The starting design is a 75-residue minibinder that lays two helices against a response regulatory domain-containing protein from Bacteroidota.

Target sequence: MTLSSYRVLIVDDNPTFAKALTMLIRSVLGAKLSVLDVATNGKEAIEKALKDERYNVIFMDVNMPEMDGIAATQIINRSLYRDTKIIAVSFLKDINTVKAMLESGAENFLYKDKLTIESIEKVFDISNKFEEKPL

Starting binder: QSEEERERAKRQLENLEEFIDFVIESLKKDTDPEFRKAMFQLGYINIEYLGKNPEFREEIEALKKRLEEVEKELQ

Predicted complex (target, then binder):
């Protein structure tokens, strides 16, 4: 049986939050995590995403100085490889921001203060086996 | 029962303990109220999620109490 291997990019200008999210992702993926990189702004995110590095999942902070996550998502989403899943993350609970990120190409939107192991499992489509007992 | 399930559950608990250590460390270094609120919330919701596993009930309760004590101290 072949296990998926994940290449993950976190885009966030807050290094403490980036580390918190890194720890949650490592807890979920374990050995399945092949690469985890961090970008601290939208320009760095574009550079990393458009190089020969193929990320499966990008966690994109919405509000960053200079180039925000909406602009960075639009640029990355127009790029050649469409197999990358972009997940917007934000402390902001504004519906217009949610719509803008989804319209720019983010697949989903998560609030930063509600990130759990469970929400990360859903991003990677990993089932929680000890919690569910179907017939 | 299975050795694999036991090993996985143990690693999940160790990962949670490390995460809570990081949360507490972060709360002590950064006094911004909105940041602190978010970090407490991340701590508690992940404790609650893993607390569904009855095998580590005591360890989970201890983590919850650690975070509650820090929250009380920082009020």
């Amino acid at each position: 049986m072949t296990l998926s291997s994940y290449r993950v990019l976190i885009v966030d200008d807050n290094p403490t939050f980036a580390k918190a999210l890194t720890m949650l992702i490592r807890s979920v993926l374990g050995a399945k995590l092949s690469v985890l990189d961090v970008a601290t702004n939208g320009k760095e995110a574009i550079e990393k995403a458009l190089k020969d590095e193929r990320y499966n999942v990008i966690f994109m902070d919405v509000n960053m100085p200079e180039m925000d996550g909406i602009a960075a998502t639009q640029i990355i989403n127009r790029s050649l490889y469409r197999d990358t899943k972009i997940i917007a993350v934000s402390f902001l609970k504004d519906i217009n921001t949610v719509k803008a990120m989804l319209e720019s190409g983010a697949e989903n939107f998560l609030y930063k203060d509600k990130l759990t192991i469970e929400s990360i499992e859903k991003v990677f489509d990993i089932s929680n086996k000890f919690e569910e007992k179907p017939l | 029962q299975s050795e694999e399930e036991r090993e996985r559950a143990k690693r999940q608990l160790e990962n949670l303990e490390e995460f809570i250590d990081f949360v507490i460390e972060s709360l002590k270094k950064d006094t911004d109220p909105e940041f602190r609120k978010a970090m407490f919330q991340l701590g508690y919701i992940n404790i609650e999620y893993l607390g569904k596993n009855p095998e580590f009930r005591e360890e989970i309760e201890a983590l919850k109490k650690r975070l509650e004590e820090v929250e009380k101290e920082l009020q």

All structures and substitution effects here are computed predictions, not measurements.

On binder helix 1, F19 and F22 cover a largely hydrophobic stretch of target helix between T16 and L24. On binder helix 2, A38 meets target F91, while L42, I45, N46 and Y49 follow the target from D113 to E121. Each variant is made from the running best, initially this design. Residues belong to the binder unless marked as the target's.

I45 rests against target K114 and T116. Is the I45→F variant predicted to retain less affinity than the running best?

Result: Yes, it retains less, and I45 stays. The variant cannot be placed reliably on the target, perhaps because a rigid ring fits poorly beside this loop.

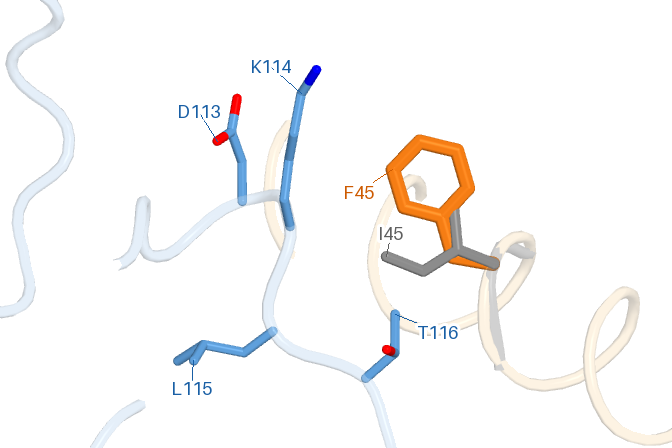
I45→F near target D113 to T116, with the old side chain gray, the new one orange and target residues blue. In every panel, a dashed line is a polar contact in that particular model; the text goes by what most predictions agree on, which may be fewer bonds.

E34, on helix 2, makes no lasting contact with the target. What's the likely effect of E34→Q?

Result: Likely a gain in binding, and the substitution is kept. Q34 just grazes target F91. A neutral amide may be easier than a charged carboxylate to place beside an aromatic ring.

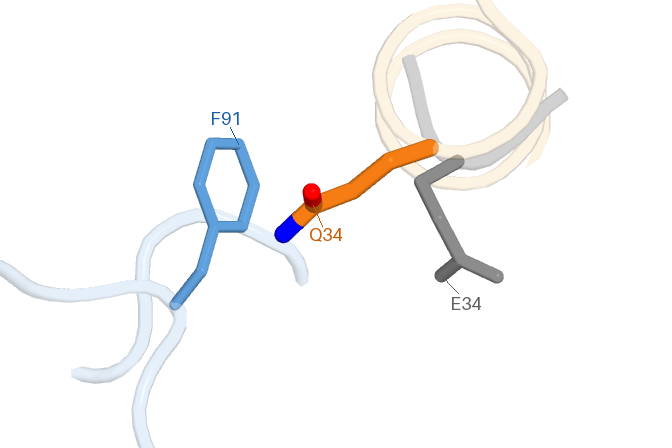
E34→Q beside target F91.

E18, on helix 1, only brushes target M23. Would the E18→S variant be expected to bind more weakly than the running best, or more strongly?

Result: More weakly, most likely, so E18 stays. Serine makes the same faint contact, which leaves the loss unexplained.

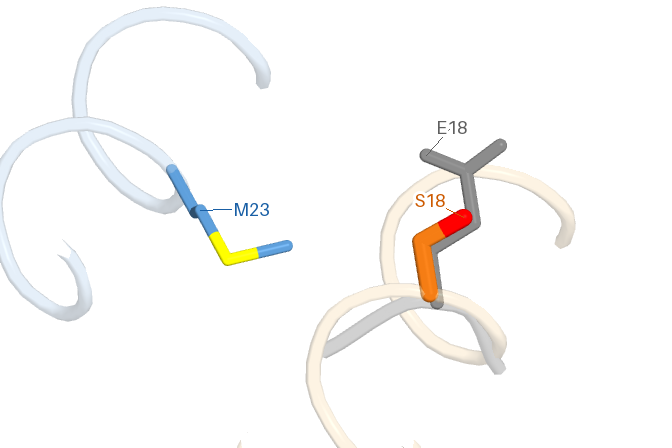
E18→S beside target M23.

L42 lies against target D113 and L115, while Y49 touches target I117 and E118 and hydrogen-bonds to target E121. Is L42→Y/Y49→W expected to enhance or reduce affinity?

Result: It is expected to reduce it sharply, and both are dropped. No dependable binding arrangement emerges. Both side chains grow, so crowding is plausible, but either could be responsible.

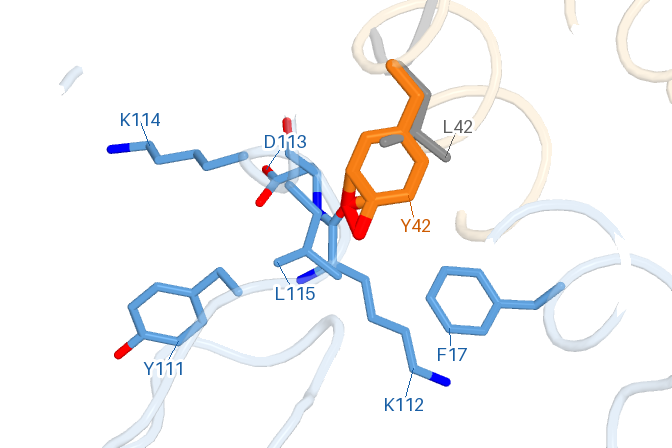
L42→Y among target F17 and Y111 to L115.

I45 offers only hydrocarbon to the target loop at K114 and T116. Does the I45→N variant retain less predicted affinity than the running best?

Result: No, it holds more and becomes the running best. N45 hydrogen-bonds to the backbone of target D113. Loops often leave backbone groups unpaired, which may explain why a small polar side chain suits this spot.

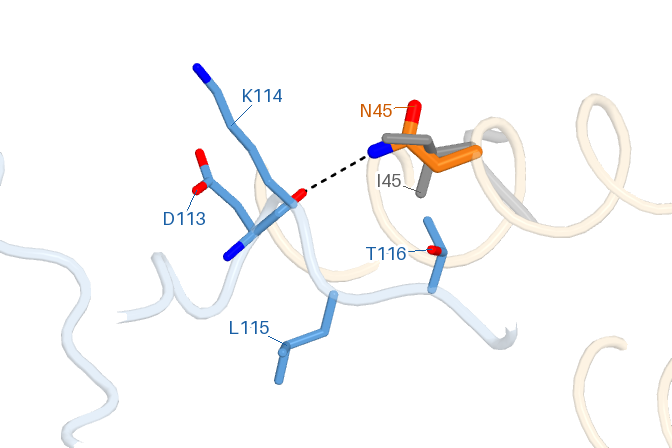
I45→N alongside target D113 to T116.

S26, on helix 1, lightly touches target T16, and loop residue N53 skims target F130. What's the likely effect of S26→L/N53→F?

Result: Likely a large loss in binding, so neither is kept. The binder's placement becomes uncertain. Two small polar residues turn bulky and hydrophobic together, and their effects cannot be separated.

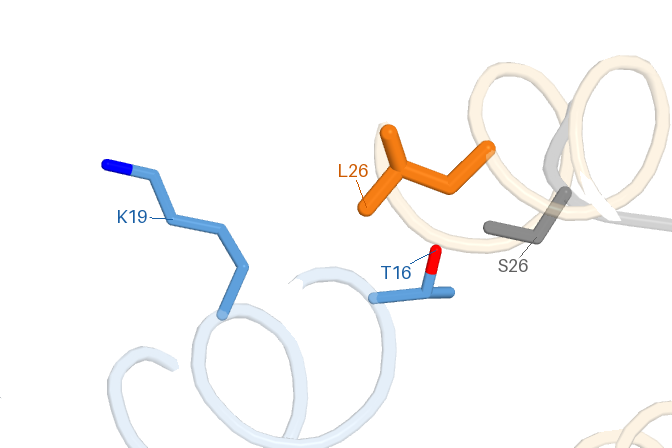
S26→L near target T16 and K19.

Y49 now lies against target I117, E118 and F130 and hydrogen-bonds to target E121. Would Y49→D make predicted binding weaker or stronger?

Result: Weaker, most likely, and Y49 stays. D49 hydrogen-bonds to the backbone of target E118 but brings its negative charge close to that glutamate. Repulsion and the loss of the ring's packing probably outweigh the new bond.

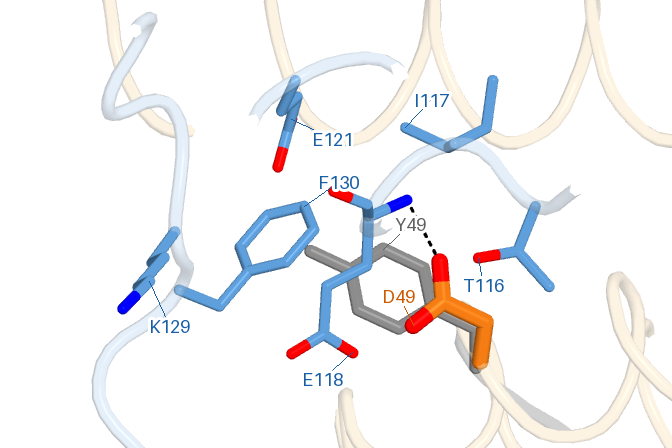
Y49→D with target I117, E118, E121 and F130.

F19 nestles among target A20, M23 and L24. Is F19→R expected to be affinity-enhancing or affinity-reducing?

Result: Expected to be strongly reducing, so F19 remains. No convincing complex forms in the prediction. This nonpolar patch presumably offers nothing to repay the cost of burying arginine's charge.

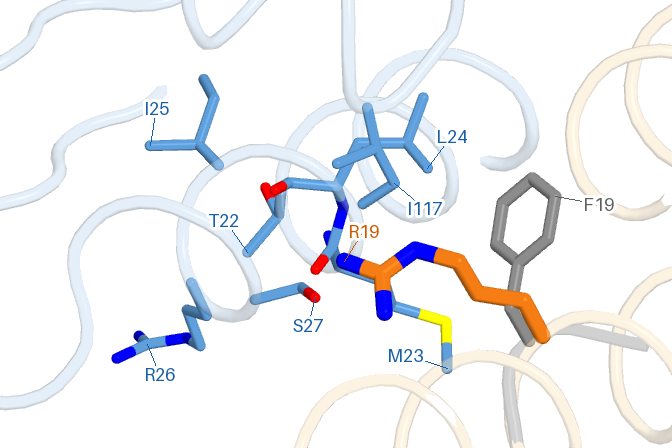
F19→R, with the variant laid onto the earlier design's pose, near target M23, L24 and S27.

On helix 2, F35 touches target T16. N46 meets target T116 and hydrogen-bonds to the backbone of target L115 and I117. Is the F35→M/N46→F variant predicted to retain less affinity than the running best?

Result: No, it holds more, and both substitutions carry forward. M35 reaches target N14, F17 and F91, while F46 settles against target L24, S27 and I117. Q34 closes on target F91 and M39 on target T16 and A20, though N15 loses a hydrogen bond to target S27. Broader hydrophobic packing may explain the gain, but neither substitution can be credited alone.

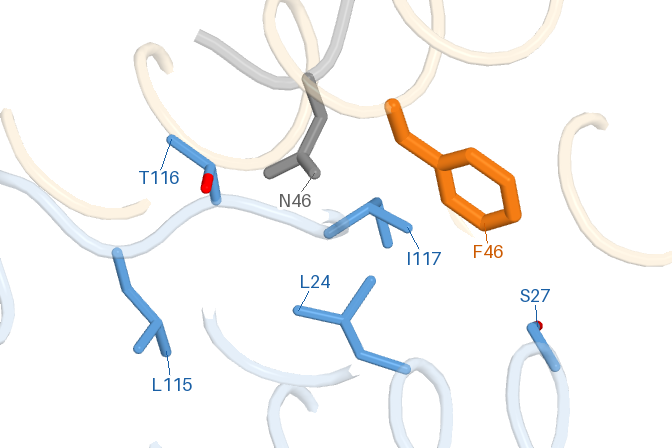
N46→F among target L24, S27 and L115 to I117.

E18 grazes target M23, and N45 now touches target T116 and hydrogen-bonds to the backbone of target L115. What's the likely effect of E18→S/N45→D?

Result: Likely no real change in binding, and the running best stands. S18 still grazes target M23. D45 keeps its contact with target T116 and bonds to the backbone of target I117, while L50 and N53 pick up target F130. Since E18→S alone is unfavorable in an earlier design, N45→D may be offsetting it.

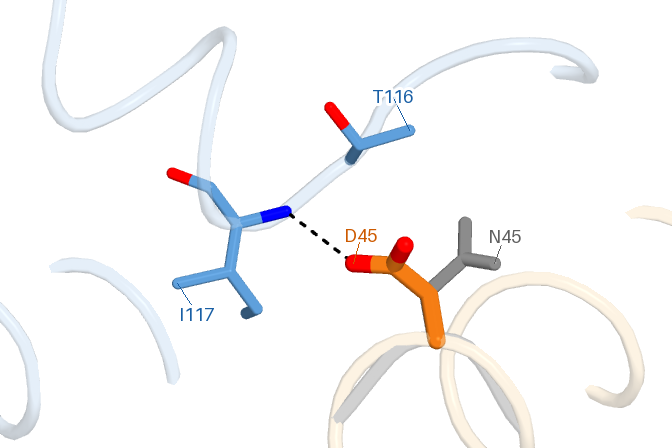
N45→D near target T116 and I117, with the old binder laid onto the new pose.

F46 sits against target L24, S27 and I117, with E18 at the fringe of target M23. Would the E18→Q/F46→Q variant be predicted to bind more weakly or more strongly?

Result: Probably neither, and it is not adopted. Q18 remains marginal. Q46 touches target L24 and T116 and hydrogen-bonds to the backbone of target L115 and I117. Nearby, Q41 and N45 engage target D113. Backbone bonds appear able to stand in for the ring's packing.

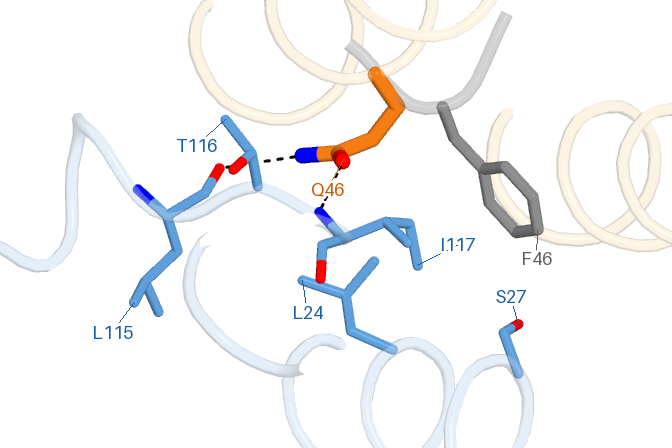
F46→Q with target L24, S27 and L115 to I117.

F19 covers target A20, M23 and L24, and F46 adjoins it on target L24, S27 and I117. Is F19→H/F46→V expected to enhance or reduce affinity?

Result: It is expected to reduce it greatly, and both phenylalanines stay. H19 retains only target M23 and V46 only target I117. N15 also loses target S27, and L42 loses target L115. Smaller or more polar replacements probably leave the hydrophobic patch poorly covered, though each one's share is unknown.

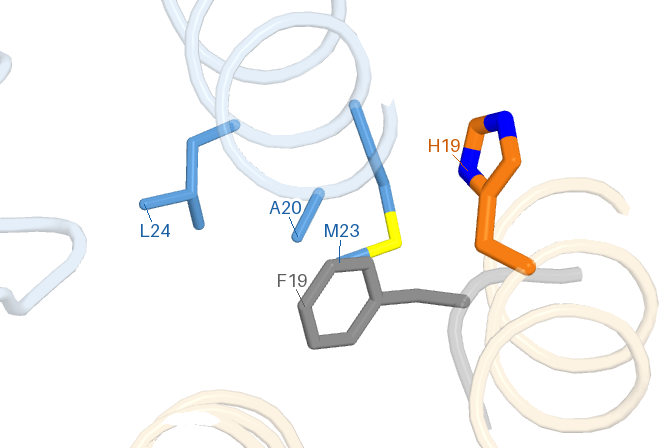
F19→H beside target A20, M23 and L24.

N45 bonds to the backbone of target L115 and touches target T116, while K52 forms a salt bridge with target E118. Does the N45→F/K52→H variant retain less modelled affinity than the running best?

Result: Yes, far less, and it is discarded. F45 reaches target L24, T116, I117 and I120, but the backbone bond disappears and H52 has no stable partner. K37 gains a salt bridge with target D113, yet F19 loses target L24 and L42 loses target L115. The new ring may disturb its neighbors' packing, and losing the K52 bridge may add to the cost.

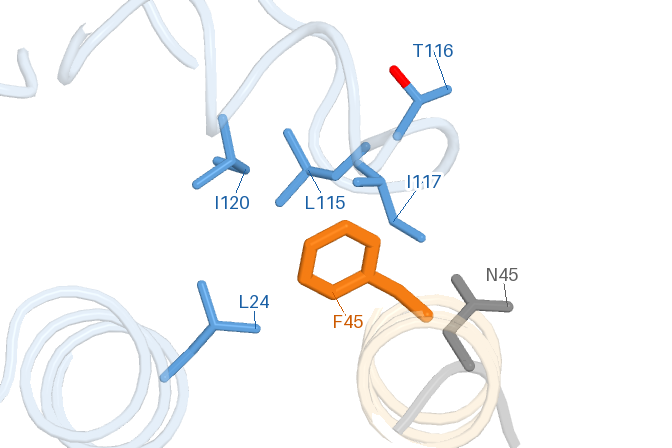
N45→F among target L24, L115, T116, I117 and I120.

F22 spans target T16, K19, A20 and M23, and L42 now rests on target L24 and L115. What's the likely effect of F22→L/L42→R?

Result: Likely a large loss in binding, so neither carries forward. The variant has no trustworthy position on the target. A smaller side chain at 22, a charge among leucines at 42, or both could be the cause.

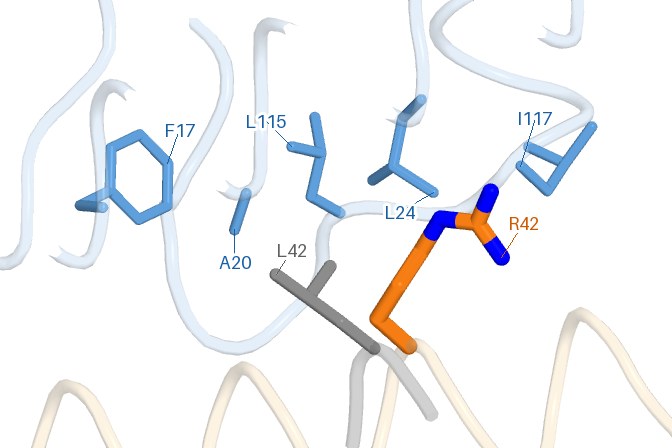
L42→R, with the variant laid onto the earlier design's pose, near target F17, A20, L24, L115 and I117.

F56 lies in a binder loop, without consistent target contact. Would F56→K make predicted binding weaker or stronger?

Result: Probably neither, and F56 stays. K56 finds no partner either, which may be why so different a side chain matters so little.

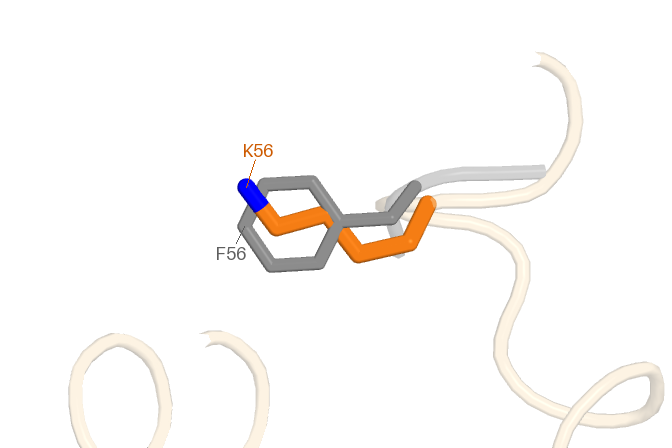
F56→K, with the old binder laid onto the new pose and no target residue close enough to draw.

A38 touches target F91, and F46 contacts target L24, S27 and I117. Is A38→L/F46→D expected to be affinity-enhancing or affinity-reducing?

Result: Expected to be neither, so the running best is unchanged. L38 spreads across target F17, F91, K112 and D113. D46 meets target T116 and I117, bonding to the latter's backbone. Meanwhile M35 trades target F17 and F91 for target T16, which suggests that positions 35 and 38 compete for space.

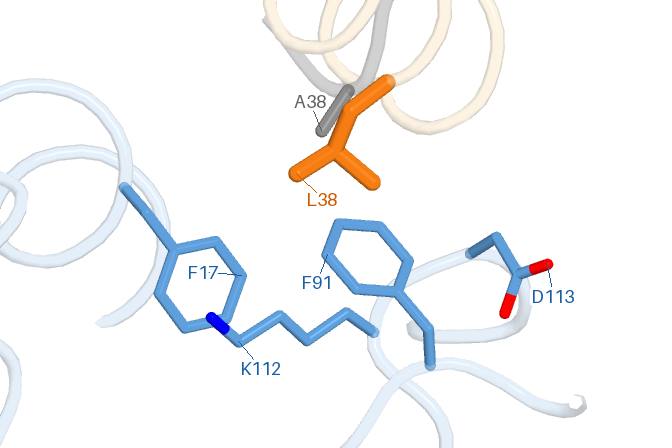
A38→L among target F17, F91, K112 and D113.

R11, on helix 1, has no regular partner on the target. Is the R11→F variant predicted to retain less affinity than the running best?

Result: No, it retains about the same, and R11 stays. F11 does reach target S27 and G30, but this peripheral contact may be too exposed to add much.

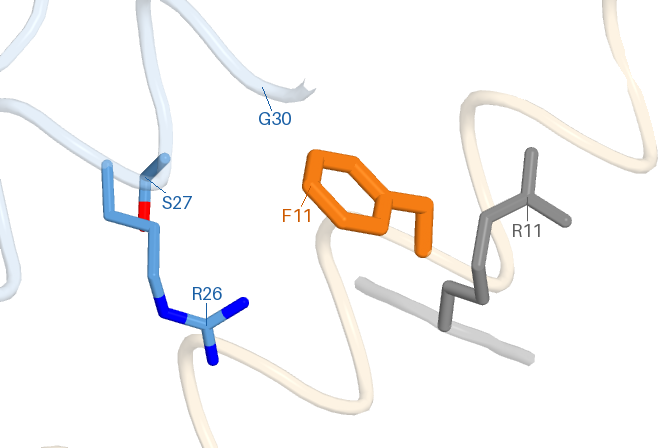
R11→F near target R26, S27 and G30.

R36, on helix 2, makes no sustained target contact. What's the likely effect of R36→N?

Result: Likely no real change in binding, and it is not kept. N36 is also unengaged. N15 gains a hydrogen bond to target S27, and N45 shifts its backbone bond from target L115 to I117, apparently to little effect.

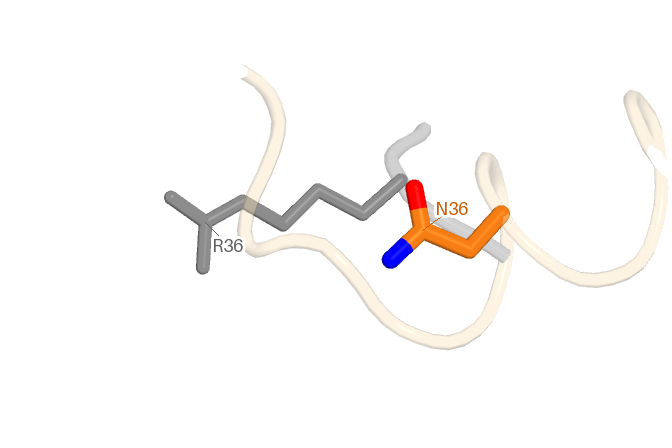
R36→N, with no target residue near enough to draw.

A38 rests on target F91, and neighboring M39 on target T16 and A20. Would the A38→T/M39→L variant be expected to bind more weakly than the running best, or more strongly?

Result: More strongly, most likely, and both substitutions are kept. T38 stays on target F91, while L39 holds only target T16. M35 exchanges target N14 for T16, and N45 moves its backbone bond from target L115 to I117. A snugger fit is possible, but the contacts neither clearly explain the gain nor single out one substitution.

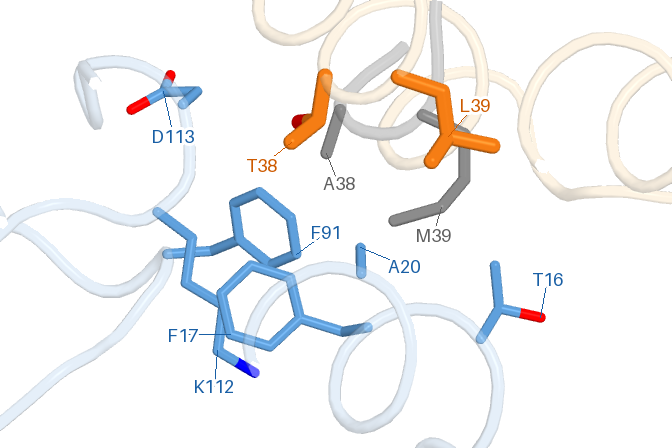
A38→T/M39→L with target T16, F17, A20, F91, K112 and D113.

The overall best design carries E34→Q/F35→M/A38→T/M39→L/I45→N/N46→F. It has a confidently modelled interface and is predicted to bind far better than the starting design.

Final binder: QSEEERERAKRQLENLEEFIDFVIESLKKDTDPQMRKTLFQLGYNFIEYLGKNPEFREEIEALKKRLEEVEKELQ

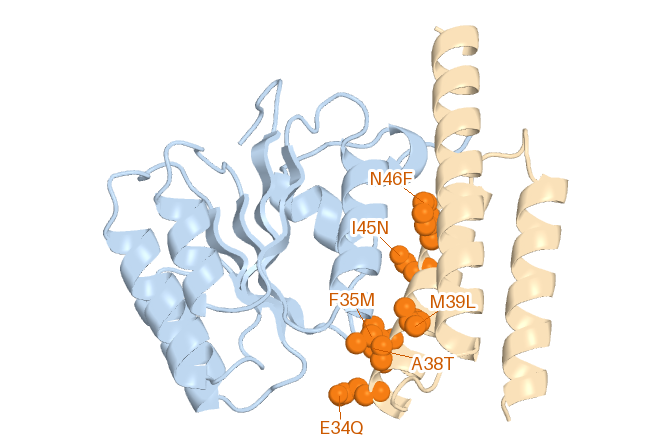
The whole final complex, with the target pale blue, the binder pale orange and side chains that differ from the start as orange spheres.

Against this target, the predictions favor a hydrophobic core: F19 and F22 over the target helix from T16 to L24, and L42 on target L24 and L115. Every variant that alters these three fares far worse, though only position 19 is tested alone. F46 extends this core, but glutamine or aspartate bonding to the target backbone does about as well in paired substitutions.

Around target T16, F17 and F91, the predictions favor uncharged side chains of moderate size: Q34, M35, T38 and L39, the last three supported only in combinations. Along the target loop from D113 to T116, they favor a small polar residue at 45 that can hydrogen-bond to backbone. Just beyond, Y49 supplies a ring for target I117 and a hydrogen bond for target E121, while K52 complements the charge of target E118.

The predictions argue against arginine at 19, phenylalanine at 45, aspartate at 49 and, on its own, serine at 18. Paired substitutions also suggest caution with bulk or charge at 42, valine at 46, and large hydrophobic residues at 26 and 53. The substitutions tried at 11, 36 and 56 make little predicted difference.